# Reading a nanobody interface on an Asp23/Gls24 protein

The target is an Asp23/Gls24 family envelope stress response protein from Eubacteriales, possibly just one domain of it. The site is a helical surface, with both hydrophobic and charged side chains, beside a loop.

Target sequence: MAVVIRNKFGAIAVNRIVLNKMVIEQLLEMEDELILCNKKGMPIKKNPTPFIDSDYYDAVELTERKNGVRIKISIIVIINSGKNIADITEQIMDRIEENFELLKLDKPRKISIYIKGIKREEIEKRNIEVVRRNV

Starting nanobody: EVQLVESGGGLVQPGGSLRLSCAASDYISRFFPMGWYRQAPGKGREFVAAIKSRGSTKYADSVKGRFTISRDNSKNTVYLQMNSLRAEDTAVYYCAAGLSYLDGDAYWGQGTQVTVSS

Co-folded model of the target and the binder:
């Protein structure tokens, strides 16, 4: 199945699987901020090769409906002192929409991000003073 | 179908510099990682450098500080600036793209020879 690209030269079809891979790759570039997972919240193991394997499609579902493309994403968010859930989800949506715009595609009709878990990374603290005084 | 065309290889003295280029023939590769691998005679293909679609880079330890990877998405081209070349950098250098809209495999170029010799 293909999603049609329209530009000044006419219409070009882009394979739905390619669009799905493009979304997956954008998420993999955010590996410090998120982990892809399936609908049950189980992390998808990171393959040492650069290839996107079939397990990643458990995390990202792209469907074409009559009124536009819909994208469902399942992630575990990695939180540290510099980032929150809202910032991470906004960044995901903005990057996906930017890539669609660069391909001259209509923005996805709907992007649904399912946060299946939250992982808080320990932050190495420096200059910490801990004091106890007894009376 | 993606075609990757490498250029910029050649013969150079130790301590010299070369700049490799790799142009991709499609309009999708800009959204995927691209990079360079190399293969010396009698050895396996080894990772050199990669750059992600938004500019993040990764290098093999053997080339850090000497090689710089960059990309120009408007030209769909990736570059490898190789400085302070050594004899052990002699190899065929292959461009690779992580795009596979039909399967899971990377696309490879035909390779360009780099020879570092006094």
């Amino acid at each position: 199945m293909a999603v049609v690209i329209r530009n000044k030269f006419g219409a070009i079809a882009v394979n739905r699987i390619v669009l799905n891979k493009m979304v997956i790759e954008q998420l993999l570039e955010m590996e410090d901020e998120l982990i892809l997972c399936n609908k049950k919240g189980m992390p998808i193991k990171k393959n040492p090769t650069p290839f996107i394997d079939s397990d990643y499609y458990d995390a990202v579902e792209l469907t074409e409906r009559k009124n536009g493309v819909r994208i469902k994403i399942s992630i575990i968010v990695i939180i540290n002192s510099g980032k929150n859930i809202a910032d991470i989800t906004e960044q995901i949506m903005d990057r996906i929409e930017e890539n669609f715009e660069l391909l001259k595609l209509d923005k996805p009709r709907k992007i649904s991000i399912y946060i299946k878990g939250i992982k808080r990374e320990e932050i190495e603290k420096r200059n910490i003073e801990v004091v106890r005084r007894n009376v | 179908e993606v075609q990757l065309v490498e250029s910029g290889g050649g013969l150079v003295q130790p301590g010299g510099s070369l700049r490799l280029s790799c142009a991709a023939s499609d309009y999708i590769s800009r959204f995927f990682p691209m990079g360079w691998y190399r293969q010396a005679p009698g050895k396996g293909r080894e990772f050199v450098a990669a750059i992600k679609s938004r500019g993040s880079t990764k290098y093999a330890d053997s080339v850090k500080g000497r090689f710089t990877i960059s990309r120009d998405n408007s030209k769909n081209t990736v570059y490898l600036q190789m400085n302070s070349l050594r004899a052990e950098d002699t190899a065929v250098y292959y461009c690779a793209a992580g795009l596979s809209y039909l399967d899971g495999d990377a696309y490879w170029g035909q390779g360009t020879q780099v020879t570092v010799s006094s």

Numbering runs sequentially along each chain, without an antibody scheme. Every structure and outcome here is a prediction, and none rests on a binding measurement. Each mutant is built on the best design so far, the reference, and compared with it.

## CDR1 and CDR3 against the helices and loop

In P33N+A106I, the binder replaces Pro33, which rests on target Glu25, and Ala106, which rests on target Phe51. The pair is predicted to weaken binding sharply, and no reliable pose emerges. Lost CDR1 rigidity or crowding by isoleucine could be responsible.

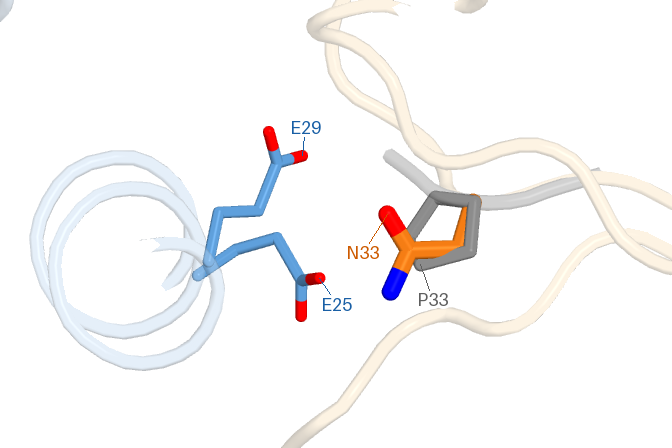
P33N laid onto the reference pose near target Glu25 and Glu29, with the old side chain gray, the new one orange and target residues blue. Here and below, any dashes link polar atoms that lie close in one sampled model; the description keeps to bonds found in a majority of the models.

F31I+F32D+D105L changes two CDR1 rings and an aspartate with no steady contact. Phe31 lies against target Met22, Asn99, Leu102 and Leu103, and Phe32 against target Lys21, Met22 and Glu25. This is computed to be highly unfavorable, again without a trustworthy pose. Removing both rings probably strips much of the cover from Met22.

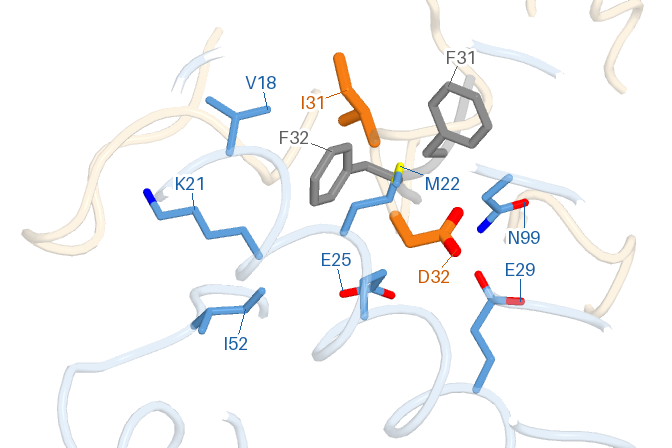
F31I+F32D laid onto the reference pose, with target Lys21, Met22, Glu25 and Asn99.

K52R+S100L alters Lys52, which leans on target Glu29, and Ser100, whose backbone hydrogen-bonds to target Lys21. Binding is predicted to strengthen, and the mutant becomes the reference. Arg52 forms a salt bridge with target Glu25 and contacts Leu28, Glu29 and Pro50, while Leu100 only grazes Lys21. Arginine's broad charged tip seems suited to this acidic patch, though its effect is not isolated.

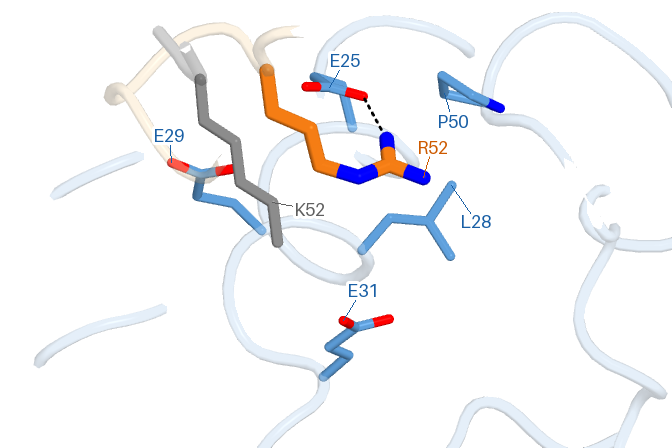
K52R among target Glu25, Leu28, Glu29 and Pro50.

F32P+P33Y replaces Phe32, now on target Val18, Lys21 and Met22, and Pro33, on target Glu25, Pro50 and Phe51. The computed result is strongly unfavorable, and the binder cannot be placed with confidence. Shifting the proline may distort CDR1, and tyrosine may be too large for its slot.

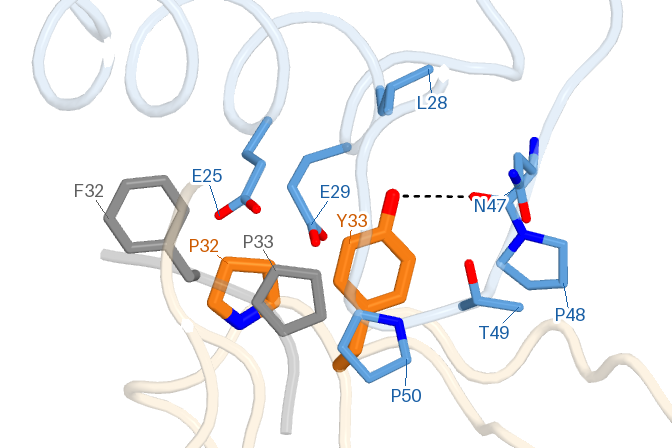
F32P+P33Y near target Glu25, Leu28, Thr49 and Pro50.

L100F+L102S changes two CDR3 leucines that only brush target Lys21. It is computed to be favorable, and both mutations carry forward. The backbone of Ser102 hydrogen-bonds to Lys21, Phe100 lightly meets target Ile17, Val18 and Lys21, and binder Tyr101 regains a contact with Val18. The smaller residue at 102 may let the loop settle closer.

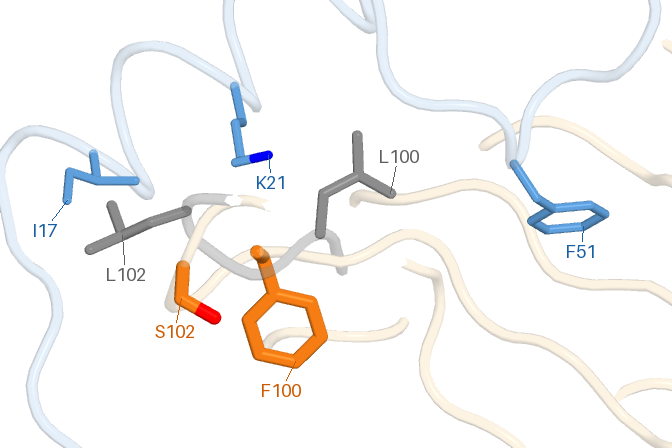
L100F+L102S beside target Ile17, Lys21 and Phe51.

F31V+M34W+G35P shrinks Phe31, still on its patch around target Met22, and replaces two residues at the fringe of target Phe51. A large loss of binding is predicted. Val31 no longer reaches target Leu103, Trp34 and Pro35 make no steady contact, and binder Pro33 and Ala50 lose Phe51. Position 34 usually points into the nanobody core, so tryptophan may disturb the surface from beneath.

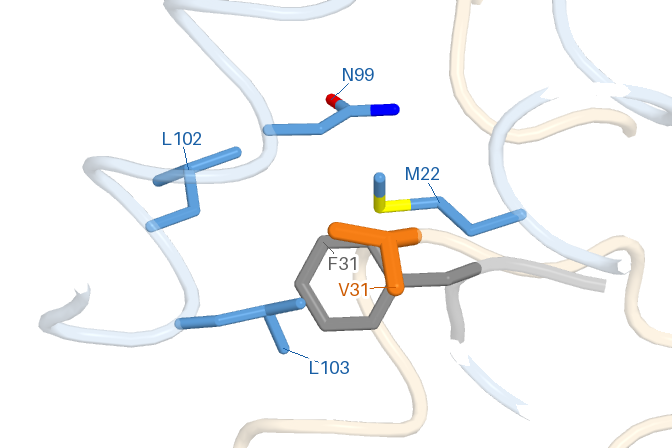
F31V facing target Met22, Asn99, Leu102 and Leu103.

## CDR2 and the surrounding contacts

F31L+S53P+R54H changes Phe31 again, along with two polar residues. Ser53 hydrogen-bonds to target Glu25, Gln26 and Glu29; Arg54 hydrogen-bonds to target Gln26, Glu29, Arg95 and Asn99 and pairs with Glu98. Together they are predicted to weaken binding greatly. Leu31 loses Asn99, Pro53 makes only glancing contacts, and His54 merely rests on Glu29. The likely cost is the polar network, since proline cannot donate hydrogen bonds and histidine lacks arginine's reach.

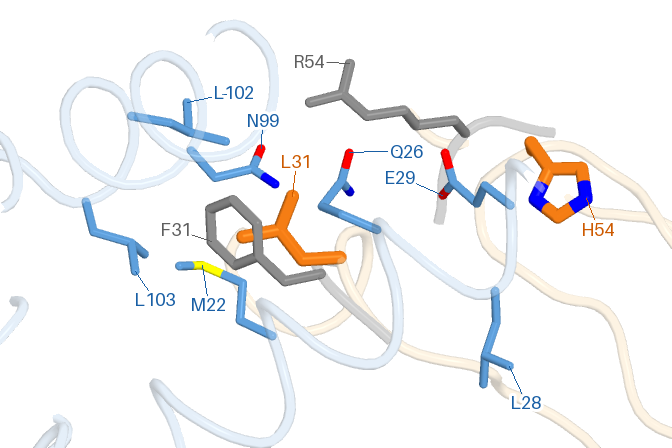
F31L+R54H with target Met22, Gln26, Glu29, Asn99 and Leu102.

G35Y+K58D replaces Gly35, at the edge of target Phe51, and Lys58, which hydrogen-bonds to the backbone of target Pro48. The mutant is computed to be unfavorable. Tyr35 reaches target Pro50, but Asp58 has no steady partner, the pose shifts, and binder Pro33 and Tyr37 lose Phe51. The added ring may push the target loop away.

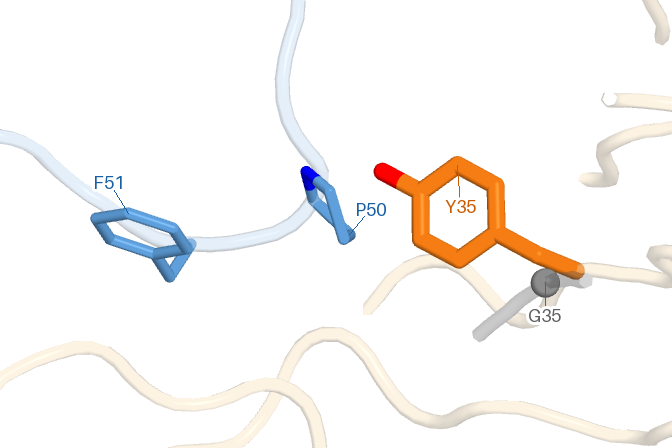
G35Y next to target Pro50 and Phe51.

R52T+F100S exchanges the arginine paired with target Glu25 and the ring skimming target Ile17, Val18 and Lys21. Predicted binding weakens markedly. Thr52 hydrogen-bonds to target Glu29, but the salt bridge disappears, as do binder Ser53's bonds to Glu25; Ser100 just brushes Lys21. A short, neutral residue at 52 apparently cannot hold both glutamates, although the lost ring may also matter.

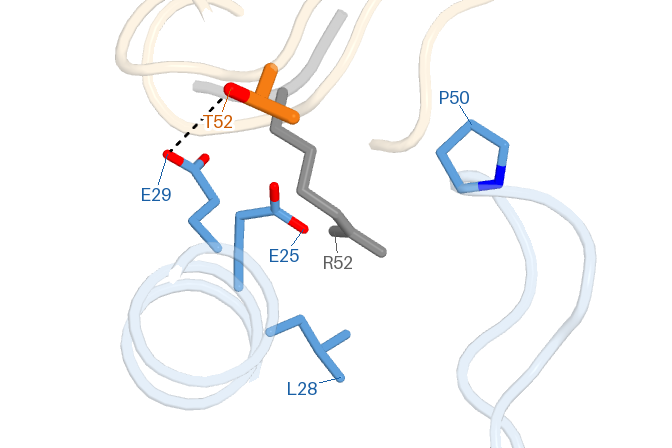
R52T near target Glu25, Leu28, Glu29 and Pro50.

I28M+S29I+F100L involves Ile28, which sits on target Ile12 and Val14, Ser29, which has no steady contact, and the lightly engaged Phe100. The combination is predicted to strengthen binding and becomes the reference. Met28 and Ile29 have no lasting target contacts, and Leu100 skims the same residues as before, so local contacts do not explain the gain. Elsewhere, binder Arg52 bonds to the backbone of target Pro50, binder Lys58 pairs with target Glu31, and binder Asp103 meets target Asp53.

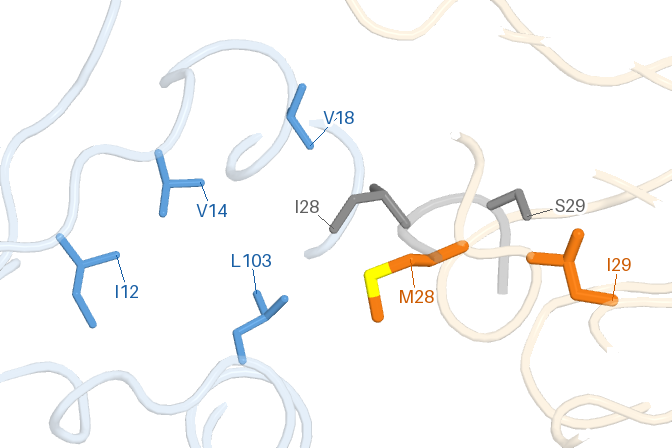
I28M+S29I with target Ile12, Val14, Val18 and Leu103.

R54Y+K58Q removes two positive charges: Arg54, bonded to target Gln26, Glu29, Arg95 and Glu98, and Lys58, paired with target Glu31. Each also lies near a like charge, target Arg95 and Lys46 respectively. The change is computed to be very unfavorable. The pose moves, Tyr54 only leans on Glu29, and Gln58 bonds to the backbone of target Pro48. The two salt bridges seem to be worth more than any relief from repulsion.

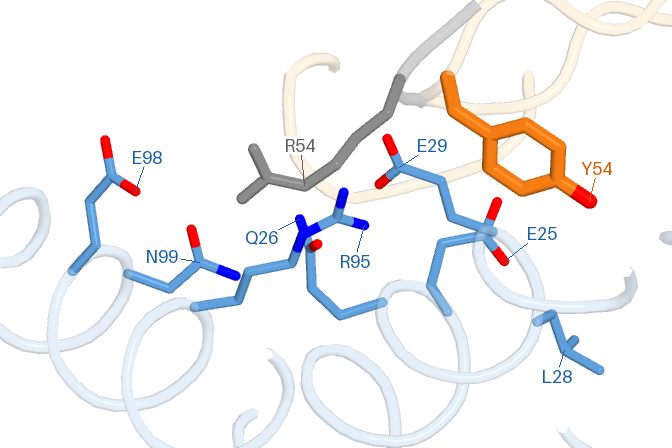
R54Y with target Gln26, Glu29, Arg95 and Glu98.

## Where CDR1 and CDR2 meet the Glu25 helix

F32W+G35E+S53R enlarges three residues: Phe32 on target Lys21 and Met22, Gly35 beside target Phe51, and Ser53, bonded to target Glu25 and Gln26. It is predicted to weaken binding severely and yields no dependable pose. Crowding is plausible, but there are no reliable contacts to confirm it.

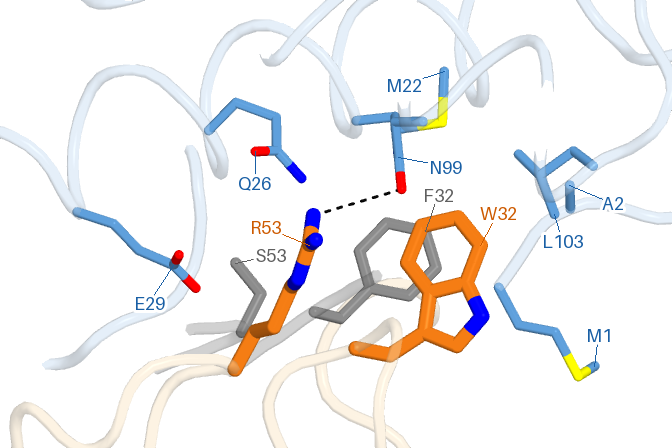
F32W+S53R near target Met22, Gln26, Glu29 and Asn99.

F31V+P33T+K58N replaces Phe31 on the target's Met22 patch, Pro33 on target Glu25, Pro50 and Phe51, and Lys58 opposite target Glu31. The computed effect is heavily unfavorable. Val31 keeps all four partners and Thr33 hydrogen-bonds to Glu25, but the pose shifts and both Arg52 and position 58 lose their salt bridges. Threonine may be competing with binder Arg52 for Glu25.

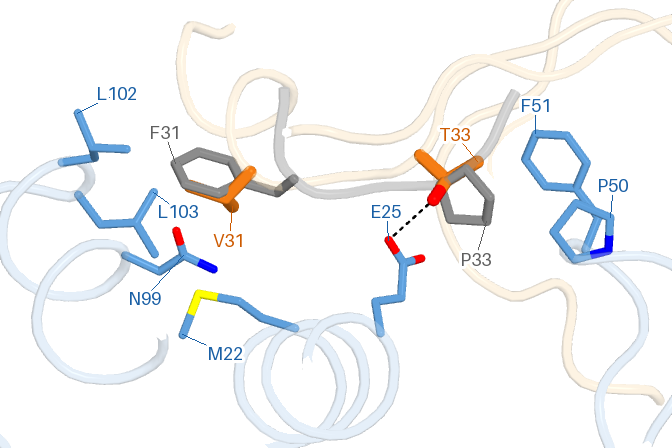
F31V+P33T with target Met22, Glu25, Pro50, Phe51 and Leu102.

R30Y+S53A changes Arg30, in slight contact with target Leu102, and removes Ser53's hydroxyl from beside target Glu25 and Gln26. Binding is predicted to weaken substantially. Tyr30 finds no steady partner, and Ala53 makes only a backbone bond to target Glu29. As the pose shifts, binder Gly55 and Ser56 lose their own backbone bonds to Glu29, suggesting that the hydroxyl helps align CDR2.

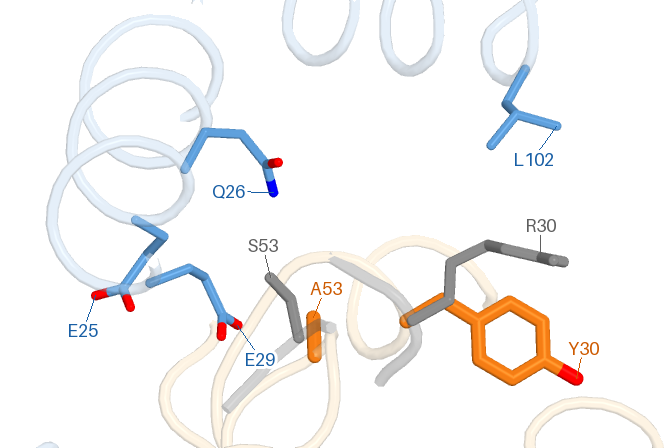
R30Y+S53A with target Glu25, Gln26, Glu29 and Leu102.

S56I+A97L replaces Ser56, which holds target Glu29 through both backbone and side chain, and Ala97, at the margin of target Phe51. This is computed to be strongly unfavorable. Ile56 rests on Glu29 without either hydrogen bond, and Leu97 still hardly reaches Phe51. A hydrophobic side chain probably compensates poorly for a carboxylate's lost partners.

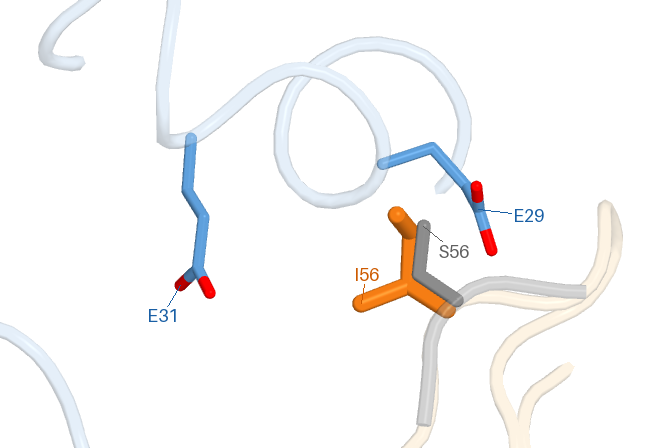
S56I beside target Glu29 and Glu31.

## The assembled interface

The best design carries I28M+S29I+K52R+S100L+L102S and is predicted to bind far more strongly than the start, with a confidently modelled interface.

Final nanobody: EVQLVESGGGLVQPGGSLRLSCAASDYMIRFFPMGWYRQAPGKGREFVAAIRSRGSTKYADSVKGRFTISRDNSKNTVYLQMNSLRAEDTAVYYCAAGLLYSDGDAYWGQGTQVTVSS

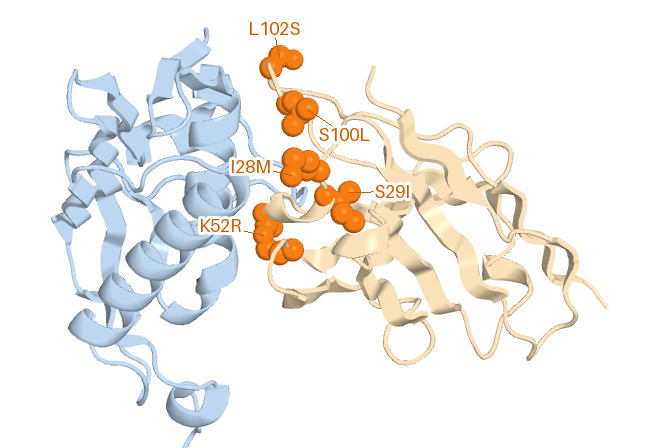
The final complex, with the target pale blue, the binder pale orange and side chains that differ from the start as orange spheres.

Because mutations always came in groups, preferences at single positions are inferences. The predictions favor a CDR2 rich in positive charges and hydrogen-bond donors: Arg52 for target Glu25, Arg54 for Gln26 and Glu98, Lys58 for Glu31, and small hydroxyl residues at 53 and 56 for Glu25, Gln26 and Glu29.

In CDR1, they favor phenylalanines at 31 and 32 around target Met22, with Phe31 extending to Leu102 and Leu103. Target Phe51 appears best served by compact neighbors, binder Pro33, Ala96 and Ala106, alongside framework Tyr37. In CDR3, the favored design holds target Lys21 with the backbones of Leu99 and Ser102 and a salt bridge from Asp103, while Tyr101 covers target Val18.

The predictions argue against replacing the CDR1 rings or proline, substituting anything larger for Gly35, and trading CDR2's charges or hydroxyls for side chains that cannot keep its polar network.